# Shaping a nanobody against LSm3

The target was the U6 snRNA-associated Sm-like protein LSm3 from Hanseniaspora, a member of a family of ring-forming RNA-binding proteins. The site lay mostly on its β-strands and took in parts of the nearby loops.

Target sequence: MSNNHTLDKKKNDLVPLDTLRLNLDMPVTVKLRDCRELRGTLQAFDNHCNLVLSDCVETVFKINDETDKIEILESNESEMLVVRGDNVLLLTT

Starting nanobody, 114 residues: QVQLVETGGGLVQPGGSLRLSCTASGFSSSYRYMTWYRQAPGKQRELVAVIDLRKNSTNYTDSVRGRFTISRDNTKNMVYLQMNSLKPEDTAVYYCNVFGTDSWGQGTQVTVSS

In silico complex, binder last:
Amino acid sequence: MSNNHTLDKKKNDLVPLDTLRLNLDMPVTVKLRDCRELRGTLQAFDNHCNLVLSDCVETVFKINDETDKIEILESNESEMLVVRGDNVLLLTT
Amino acid sequence: QVQLVETGGGLVQPGGSLRLSCTASGFSSSYRYMTWYRQAPGKQRELVAVIDLRKNSTNYTDSVRGRFTISRDNTKNMVYLQMNSLKPEDTAVYYCNVFGTDSWGQGTQVTVSS
Repeated sequence: MSNNHTLDKKKNDLVPLDTLRLNLDMPVTVKLRDCRELRGTLQAFDNHCNLVLSDCVETVFKINDETDKIEILESNESEMLVVRGDNVLLLTT
Repeated sequence: QVQLVETGGGLVQPGGSLRLSCTASGFSSSYRYMTWYRQAPGKQRELVAVIDLRKNSTNYTDSVRGRFTISRDNTKNMVYLQMNSLKPEDTAVYYCNVFGTDSWGQGTQVTVSS
């Protein structure tokens, strides 16, 4: 719960591999560049930071124009998702 | 350690189909995810499809979803990629891989051209 590994991708364009190793088999939250967030278990990664997540919930967000609040547009479940490393904005635990 | 042999590539017209095969030897029972990647000339190798060998669940990148199907045989040492509705942009060398490893075969060339 309290392990907040926030990664600054501006310097490297990629999530550091050491952070991924520390979180194998653990619940993670992955923010994607297209207003999507994935929550699932980190099952595997490769040297390009492509990820395999299991037992995933994908949440699609929008910004409410009136309030500037972030609202959930839809939510989808998947047994497994593959995530391209270049689409990852942020990984938290 | 694991040795990978890809077969089934060839020249095909747009709209055509091919089935790629991957034979793995030296395979450990601990390997869980098998993948197909592809690499066009001058481009980075990109992930195409993944199969979870334990649960048989599959997933695909958006560019091939609905056209390609990853599958395996009952012996667990053969993985396939069925490619339908092929487009010129699918032209690449295709590789299978145990996800997360640095073991690569020679790949198999797929060329989609009139």

Numbering runs sequentially along each chain and follows no antibody scheme. All structures and changes in binding described here were computed, and none was measured.

In the starting model, the binder's Tyr33 (CDR1) and Phe99 (CDR3) covered target strand residues from Gln43 to Val52. The binder's Val50 and Asn59 (CDR2) lay against target Met80 and Val82. From the framework, Leu47 rested on target Val82, Tyr37 hydrogen-bonded to target Asp46, and Glu46 formed a salt bridge with target Arg84.

## The strand surface under CDR1, CDR2 and CDR3

The first candidate combined Y33D and F99Y, and was predicted to bind worse than the start. Tyr33 had covered target Gln43, Ala44 and Val52, and Phe99 had reached from Ala44 to Val52. No reliable placement of the variant emerged. Putting a charge and a hydroxyl against a partly nonpolar surface may have been costly, but the two effects could not be separated.

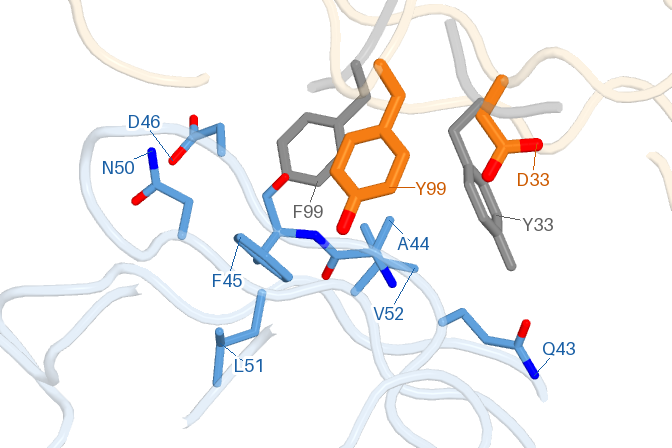
Y33D and F99Y laid onto the earlier pose near target Gln43, Ala44, Phe45 and Val52, with old side chains gray, new ones orange and target residues blue. These views use one predicted model apiece and draw its polar contacts as dashes; the text counts only contacts that most of the models share.

With N59G and F99I, the modelled interaction got stronger. Gly59 gave up asparagine's hydrogen bond to the backbone of target Met80 and only grazed Met80 and Val82. Ile99 kept just Ala44 and Phe45. Elsewhere, however, the binder's Val50 gained target Val52 and Tyr33 hydrogen-bonded to Gln43, although binder Asp62 came near the like-charged target Asp34. Smaller side chains perhaps let the surfaces settle together differently. Both swaps were carried forward.

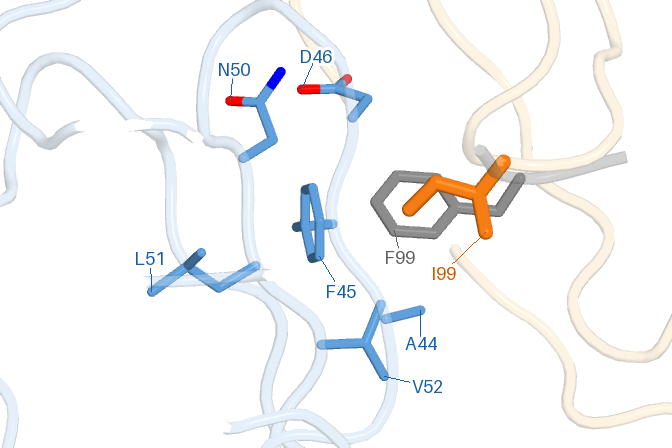
F99I beside target Ala44, Phe45, Asp46 and Val52.

V50I with G59L was predicted to bind far worse than the best design so far. Val50 had nestled against target Val52, Met80 and Val82, and Gly59 had skimmed the latter two. The model could not dock the variant with confidence. Both swaps added bulk over the same patch, so crowding was a plausible cause.

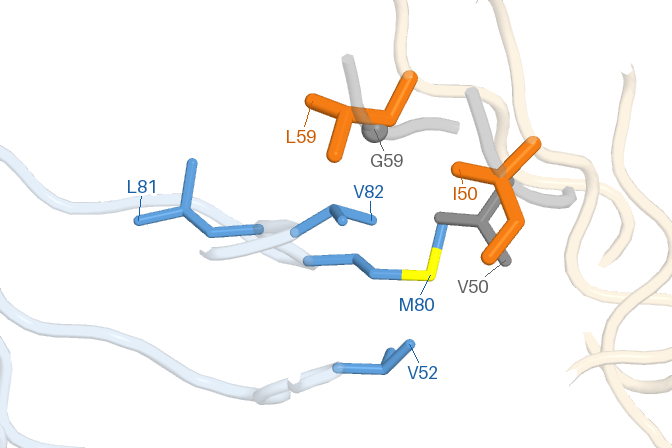
V50I and G59L with target Val52, Met80, Leu81 and Val82.

Pairing T58M with I99V made the modelled interaction much weaker. Thr58, in CDR2, had only brushed target Met80, while Ile99 had rested on Ala44 and Phe45. No dependable pose remained. Valine may have been too short for that surface, or methionine may have disturbed CDR2.

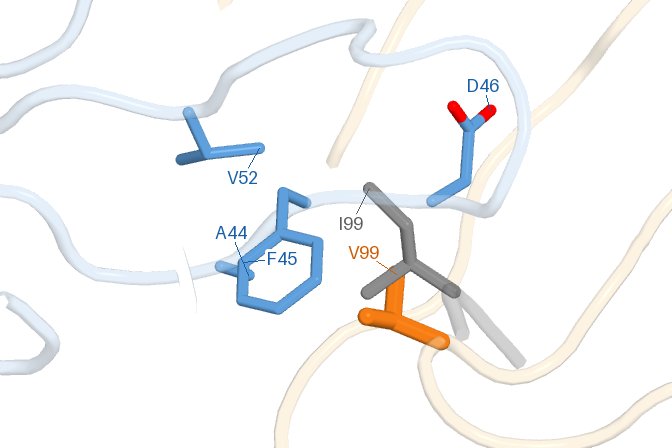
I99V laid onto the earlier pose near target Ala44, Phe45, Asp46 and Val52.

The candidate carrying Y33F and S57L was predicted to bind better. Phe33 lost the hydrogen bond to target Gln43 but covered Val52 as well as Gln43 and Ala44, and the binder's Arg32 took up hydrogen bonding to Gln43. In CDR2, Ser57 had touched only target Glu79, whereas Leu57 also reached Met80. Framework Thr61 gained contact with target Arg84. Broader nonpolar contact probably helped, and this became the best design so far.

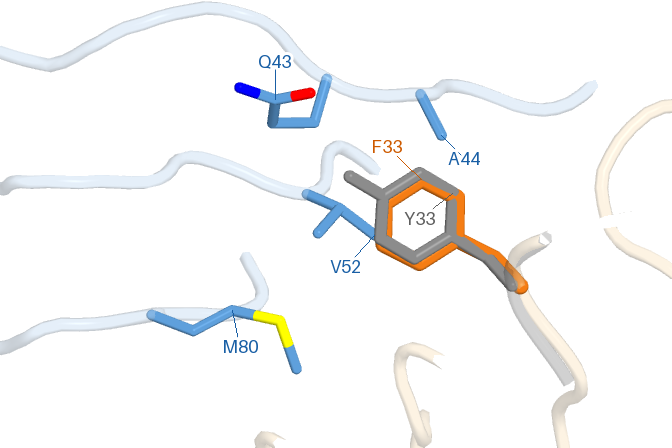
Y33F with target Gln43, Ala44, Val52 and Met80.

Next came I99M and T101N, both in CDR3, and the modelled interaction strengthened. Met99 kept target Ala44 and Phe45 and recovered Asp46, Asn50 and Val52, as a longer, flexible side chain could. Neither Thr101 nor Asn101 made lasting contact with the target. That pointed to methionine as the likelier cause, though it was not tested alone. Both swaps were kept.

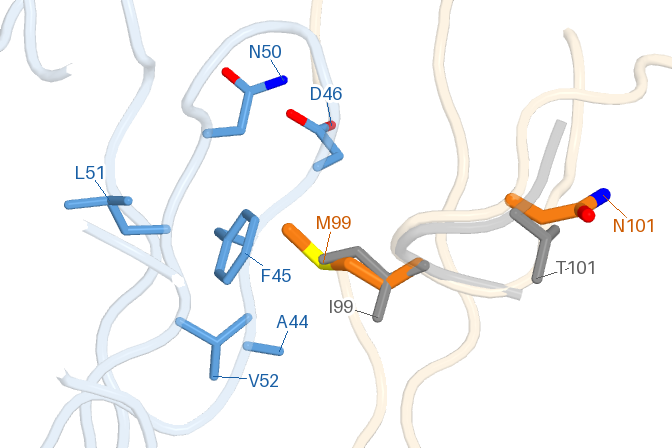
I99M and T101N, with target Ala44, Phe45, Asp46, Asn50 and Val52.

F33D together with T58I brought a large drop in predicted binding. Phe33 had covered target Gln43, Ala44 and Val52, while Thr58 had hardly met Met80. The variant had no trustworthy pose, as with the earlier Asp33 candidate. A short, charged side chain seemed a poor substitute for the ring, although Ile58 may have contributed.

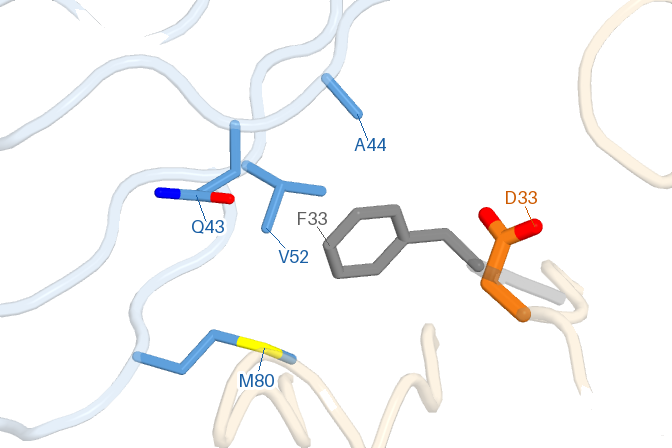
F33D laid onto the earlier pose near target Gln43, Ala44 and Val52.

## Around target Glu79, Met80 and Gln43

The swaps L57Q and T58P weakened the modelled interaction. Gln57 kept leucine's contacts with target Glu79 and Met80 and added a hydrogen bond to Glu79. Pro58, like threonine, just grazed Met80. The contacts did not explain the loss. An exposed hydrogen bond may gain little over bonding to water, and proline may have strained the backbone.

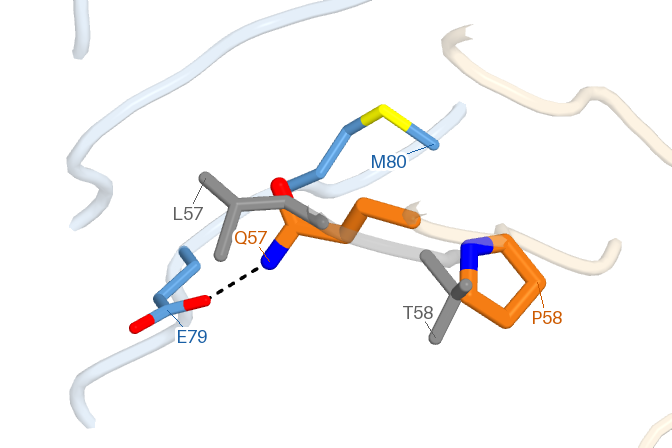
L57Q and T58P beside target Glu79 and Met80.

A candidate with R32L and D52L was predicted to bind much worse. The binder's Arg32 had hydrogen-bonded to target Gln43, and its Asp52, in CDR2, had lightly touched Met80. No convincing complex was found. Leucine could not supply that hydrogen bond, and losing both charges may also have unsettled the loops.

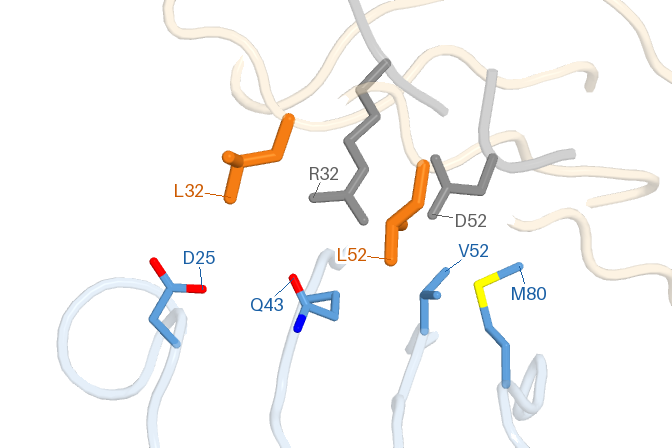
R32L and D52L with target Asp25, Gln43, Val52 and Met80.

Under L57R and D102N, the modelled interaction got weaker. Arg57 left target Glu79 and Met80 to form a salt bridge with target Asp55. In CDR3, Asn102 preserved aspartate's hydrogen bond to target Asn47. The salt bridge may not have repaid the lost packing, though the charge removed at 102 could also have mattered.

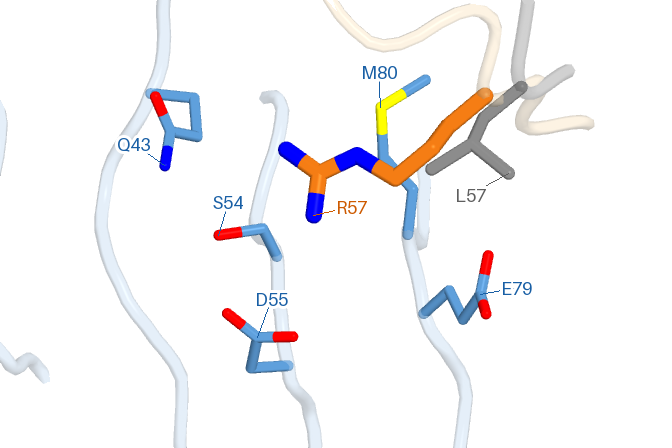
L57R with target Asp55, Glu79 and Met80.

L57N plus D102H was predicted to bind worse. Asn57 still touched target Met80 but no longer Glu79. His102 kept the hydrogen bond to target Asn47 and also leaned against that residue. Any benefit there was apparently outweighed, perhaps by the more polar side chain at 57.

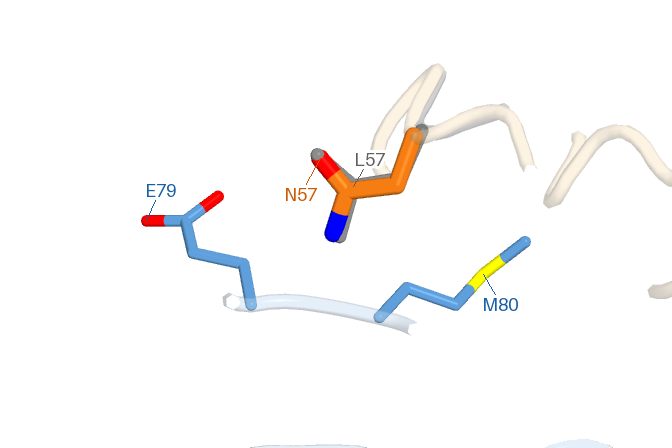
L57N beside target Glu79 and Met80.

## Around target Val52 and the Met80 strand

Reverting two positions with G59N and M99I left the modelled interaction far weaker. Asn59 regained its hydrogen bond to the backbone of target Met80 and lay against Leu81 and Val82. Ile99 fell back to Ala44 and Phe45, and the binder's Val50 lost both Val52 and Met80. The restored bond seemed a poor exchange for so much packing.

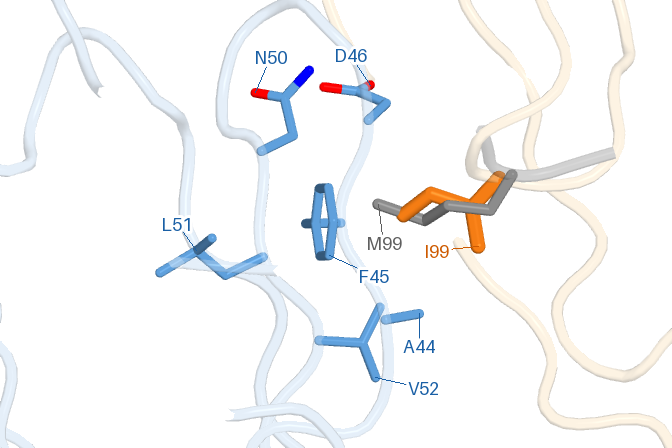
M99I with target Ala44, Phe45, Asp46, Asn50 and Val52.

Predicted binding was far worse with F33V and M99Y. Phe33 and Met99 had both rested on target Ala44 and Val52, and the variant could not be placed reliably. Valine probably covered too little, while tyrosine, also present in the first candidate, may have been too bulky or polar at 99. Either could have been responsible.

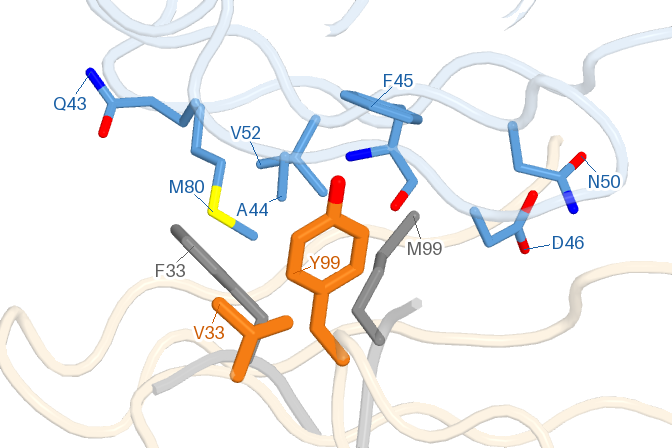
F33V and M99Y laid onto the earlier pose near target Gln43, Ala44, Phe45 and Val52.

When F33S was joined with G59N, the modelled interaction became much weaker. Ser33 only brushed target Gln43, leaving Ala44 and Val52, while Asn59 bonded to the Met80 backbone and touched Val82. The binder shifted: Arg32 gained a salt bridge with target Asp25, Thr61 left target Arg84, and Asp62 moved away from target Asp34. These better charge pairings apparently could not offset the missing ring and altered fit.

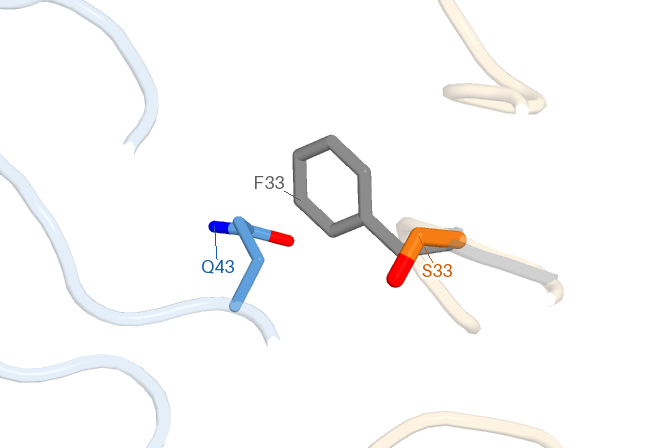
F33S near target Gln43, with the old binder laid onto the new pose.

R32L with L57H was predicted to bind worse. Leu32 lost the hydrogen bond to target Gln43 and made no stable contact. His57 kept Glu79 and Met80 and hydrogen-bonded to Glu79. As with glutamine, a new bond at 57 came without an overall gain, though the loss of Arg32 might have explained this result.

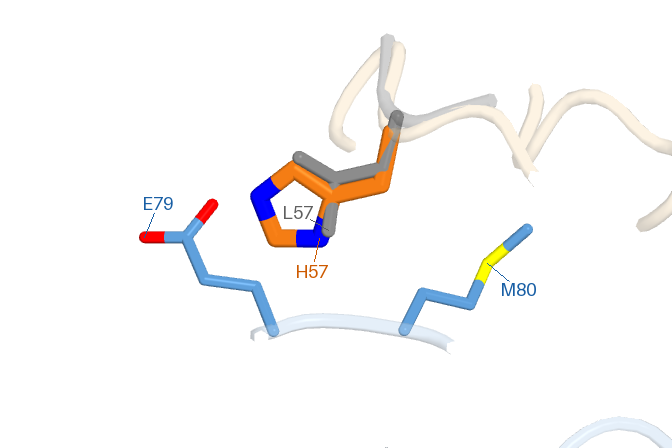
L57H beside target Glu79 and Met80.

The pair G59N and M99F weakened the modelled interaction sharply. Asn59 bonded to the backbone of target Met80 and Val82, and Phe99 kept all of methionine's contacts and added Leu51. Yet the binder's Val50 again lost Val52 and Met80. Since this happened with either isoleucine or phenylalanine at 99, Asn59 was the likelier cause, perhaps by propping the surfaces apart.

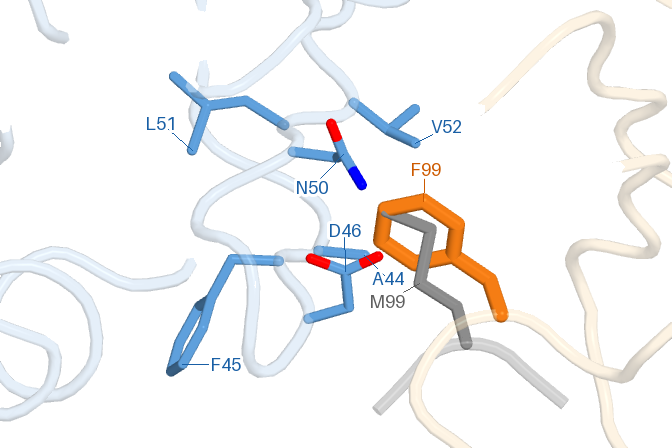
M99F with target Ala44, Phe45, Asp46, Asn50, Leu51 and Val52.

The candidate bearing F33K and D102S was predicted to bind far worse. It gave up the ring over target Gln43, Ala44 and Val52 and the aspartate that had bonded to Asn47, and no credible pose resulted. A charge at 33 again looked unsuitable, although the part played by Ser102 was unknown.

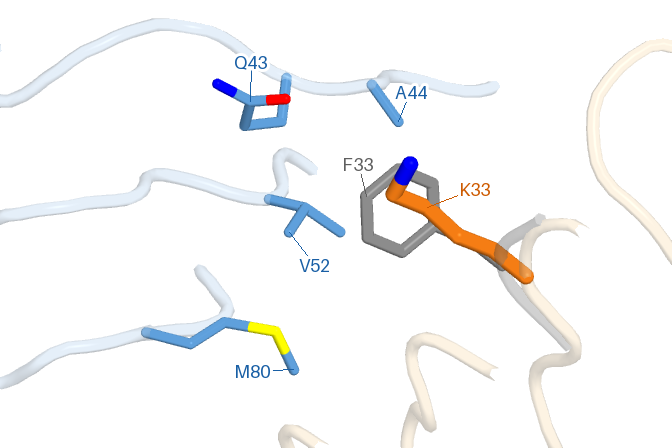
F33K laid onto the earlier pose near target Gln43, Ala44 and Val52.

## What the target asks of a binder

The best design overall carried Y33F, S57L, N59G, F99M and T101N. It was predicted to bind far better than the start, with a confidently modelled interface.

Its sequence: QVQLVETGGGLVQPGGSLRLSCTASGFSSSYRFMTWYRQAPGKQRELVAVIDLRKNLTGYTDSVRGRFTISRDNTKNMVYLQMNSLKPEDTAVYYCNVMGNDSWGQGTQVTVSS

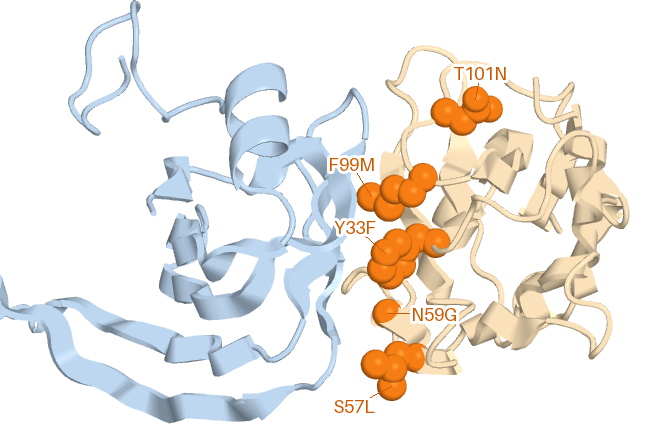
The whole final complex, with the target pale blue, the binder pale orange and side chains that differ from the start as orange spheres.

Because swaps always came in pairs, each preference was an inference. The predictions favored a nonpolar core over target Ala44, Phe45, Val52, Met80 and Val82. On the binder, that meant an aromatic ring at 33, flexible methionine at 99, compact valine at 50 and framework Leu47. They also favored leucine at 57 against target Glu79 and Met80, and glycine at 59, which seemed to let Val50 sit close.

Polar contacts surrounded this core, with the binder's Arg32, Tyr37, Glu46 and Asp102 meeting target Gln43, Asp46, Arg84 and Asn47, respectively. Binder Asp62 formed a salt bridge with target Arg36 but stayed near the like-charged Asp34.

The predictions disfavored candidates with small or charged residues at 33, valine or tyrosine at 99, polar replacements for Leu57, leucine at 32, or added bulk at 50, 58 and 59. Above all, they favored keeping the nonpolar core closely packed over trading it for another hydrogen bond or salt bridge.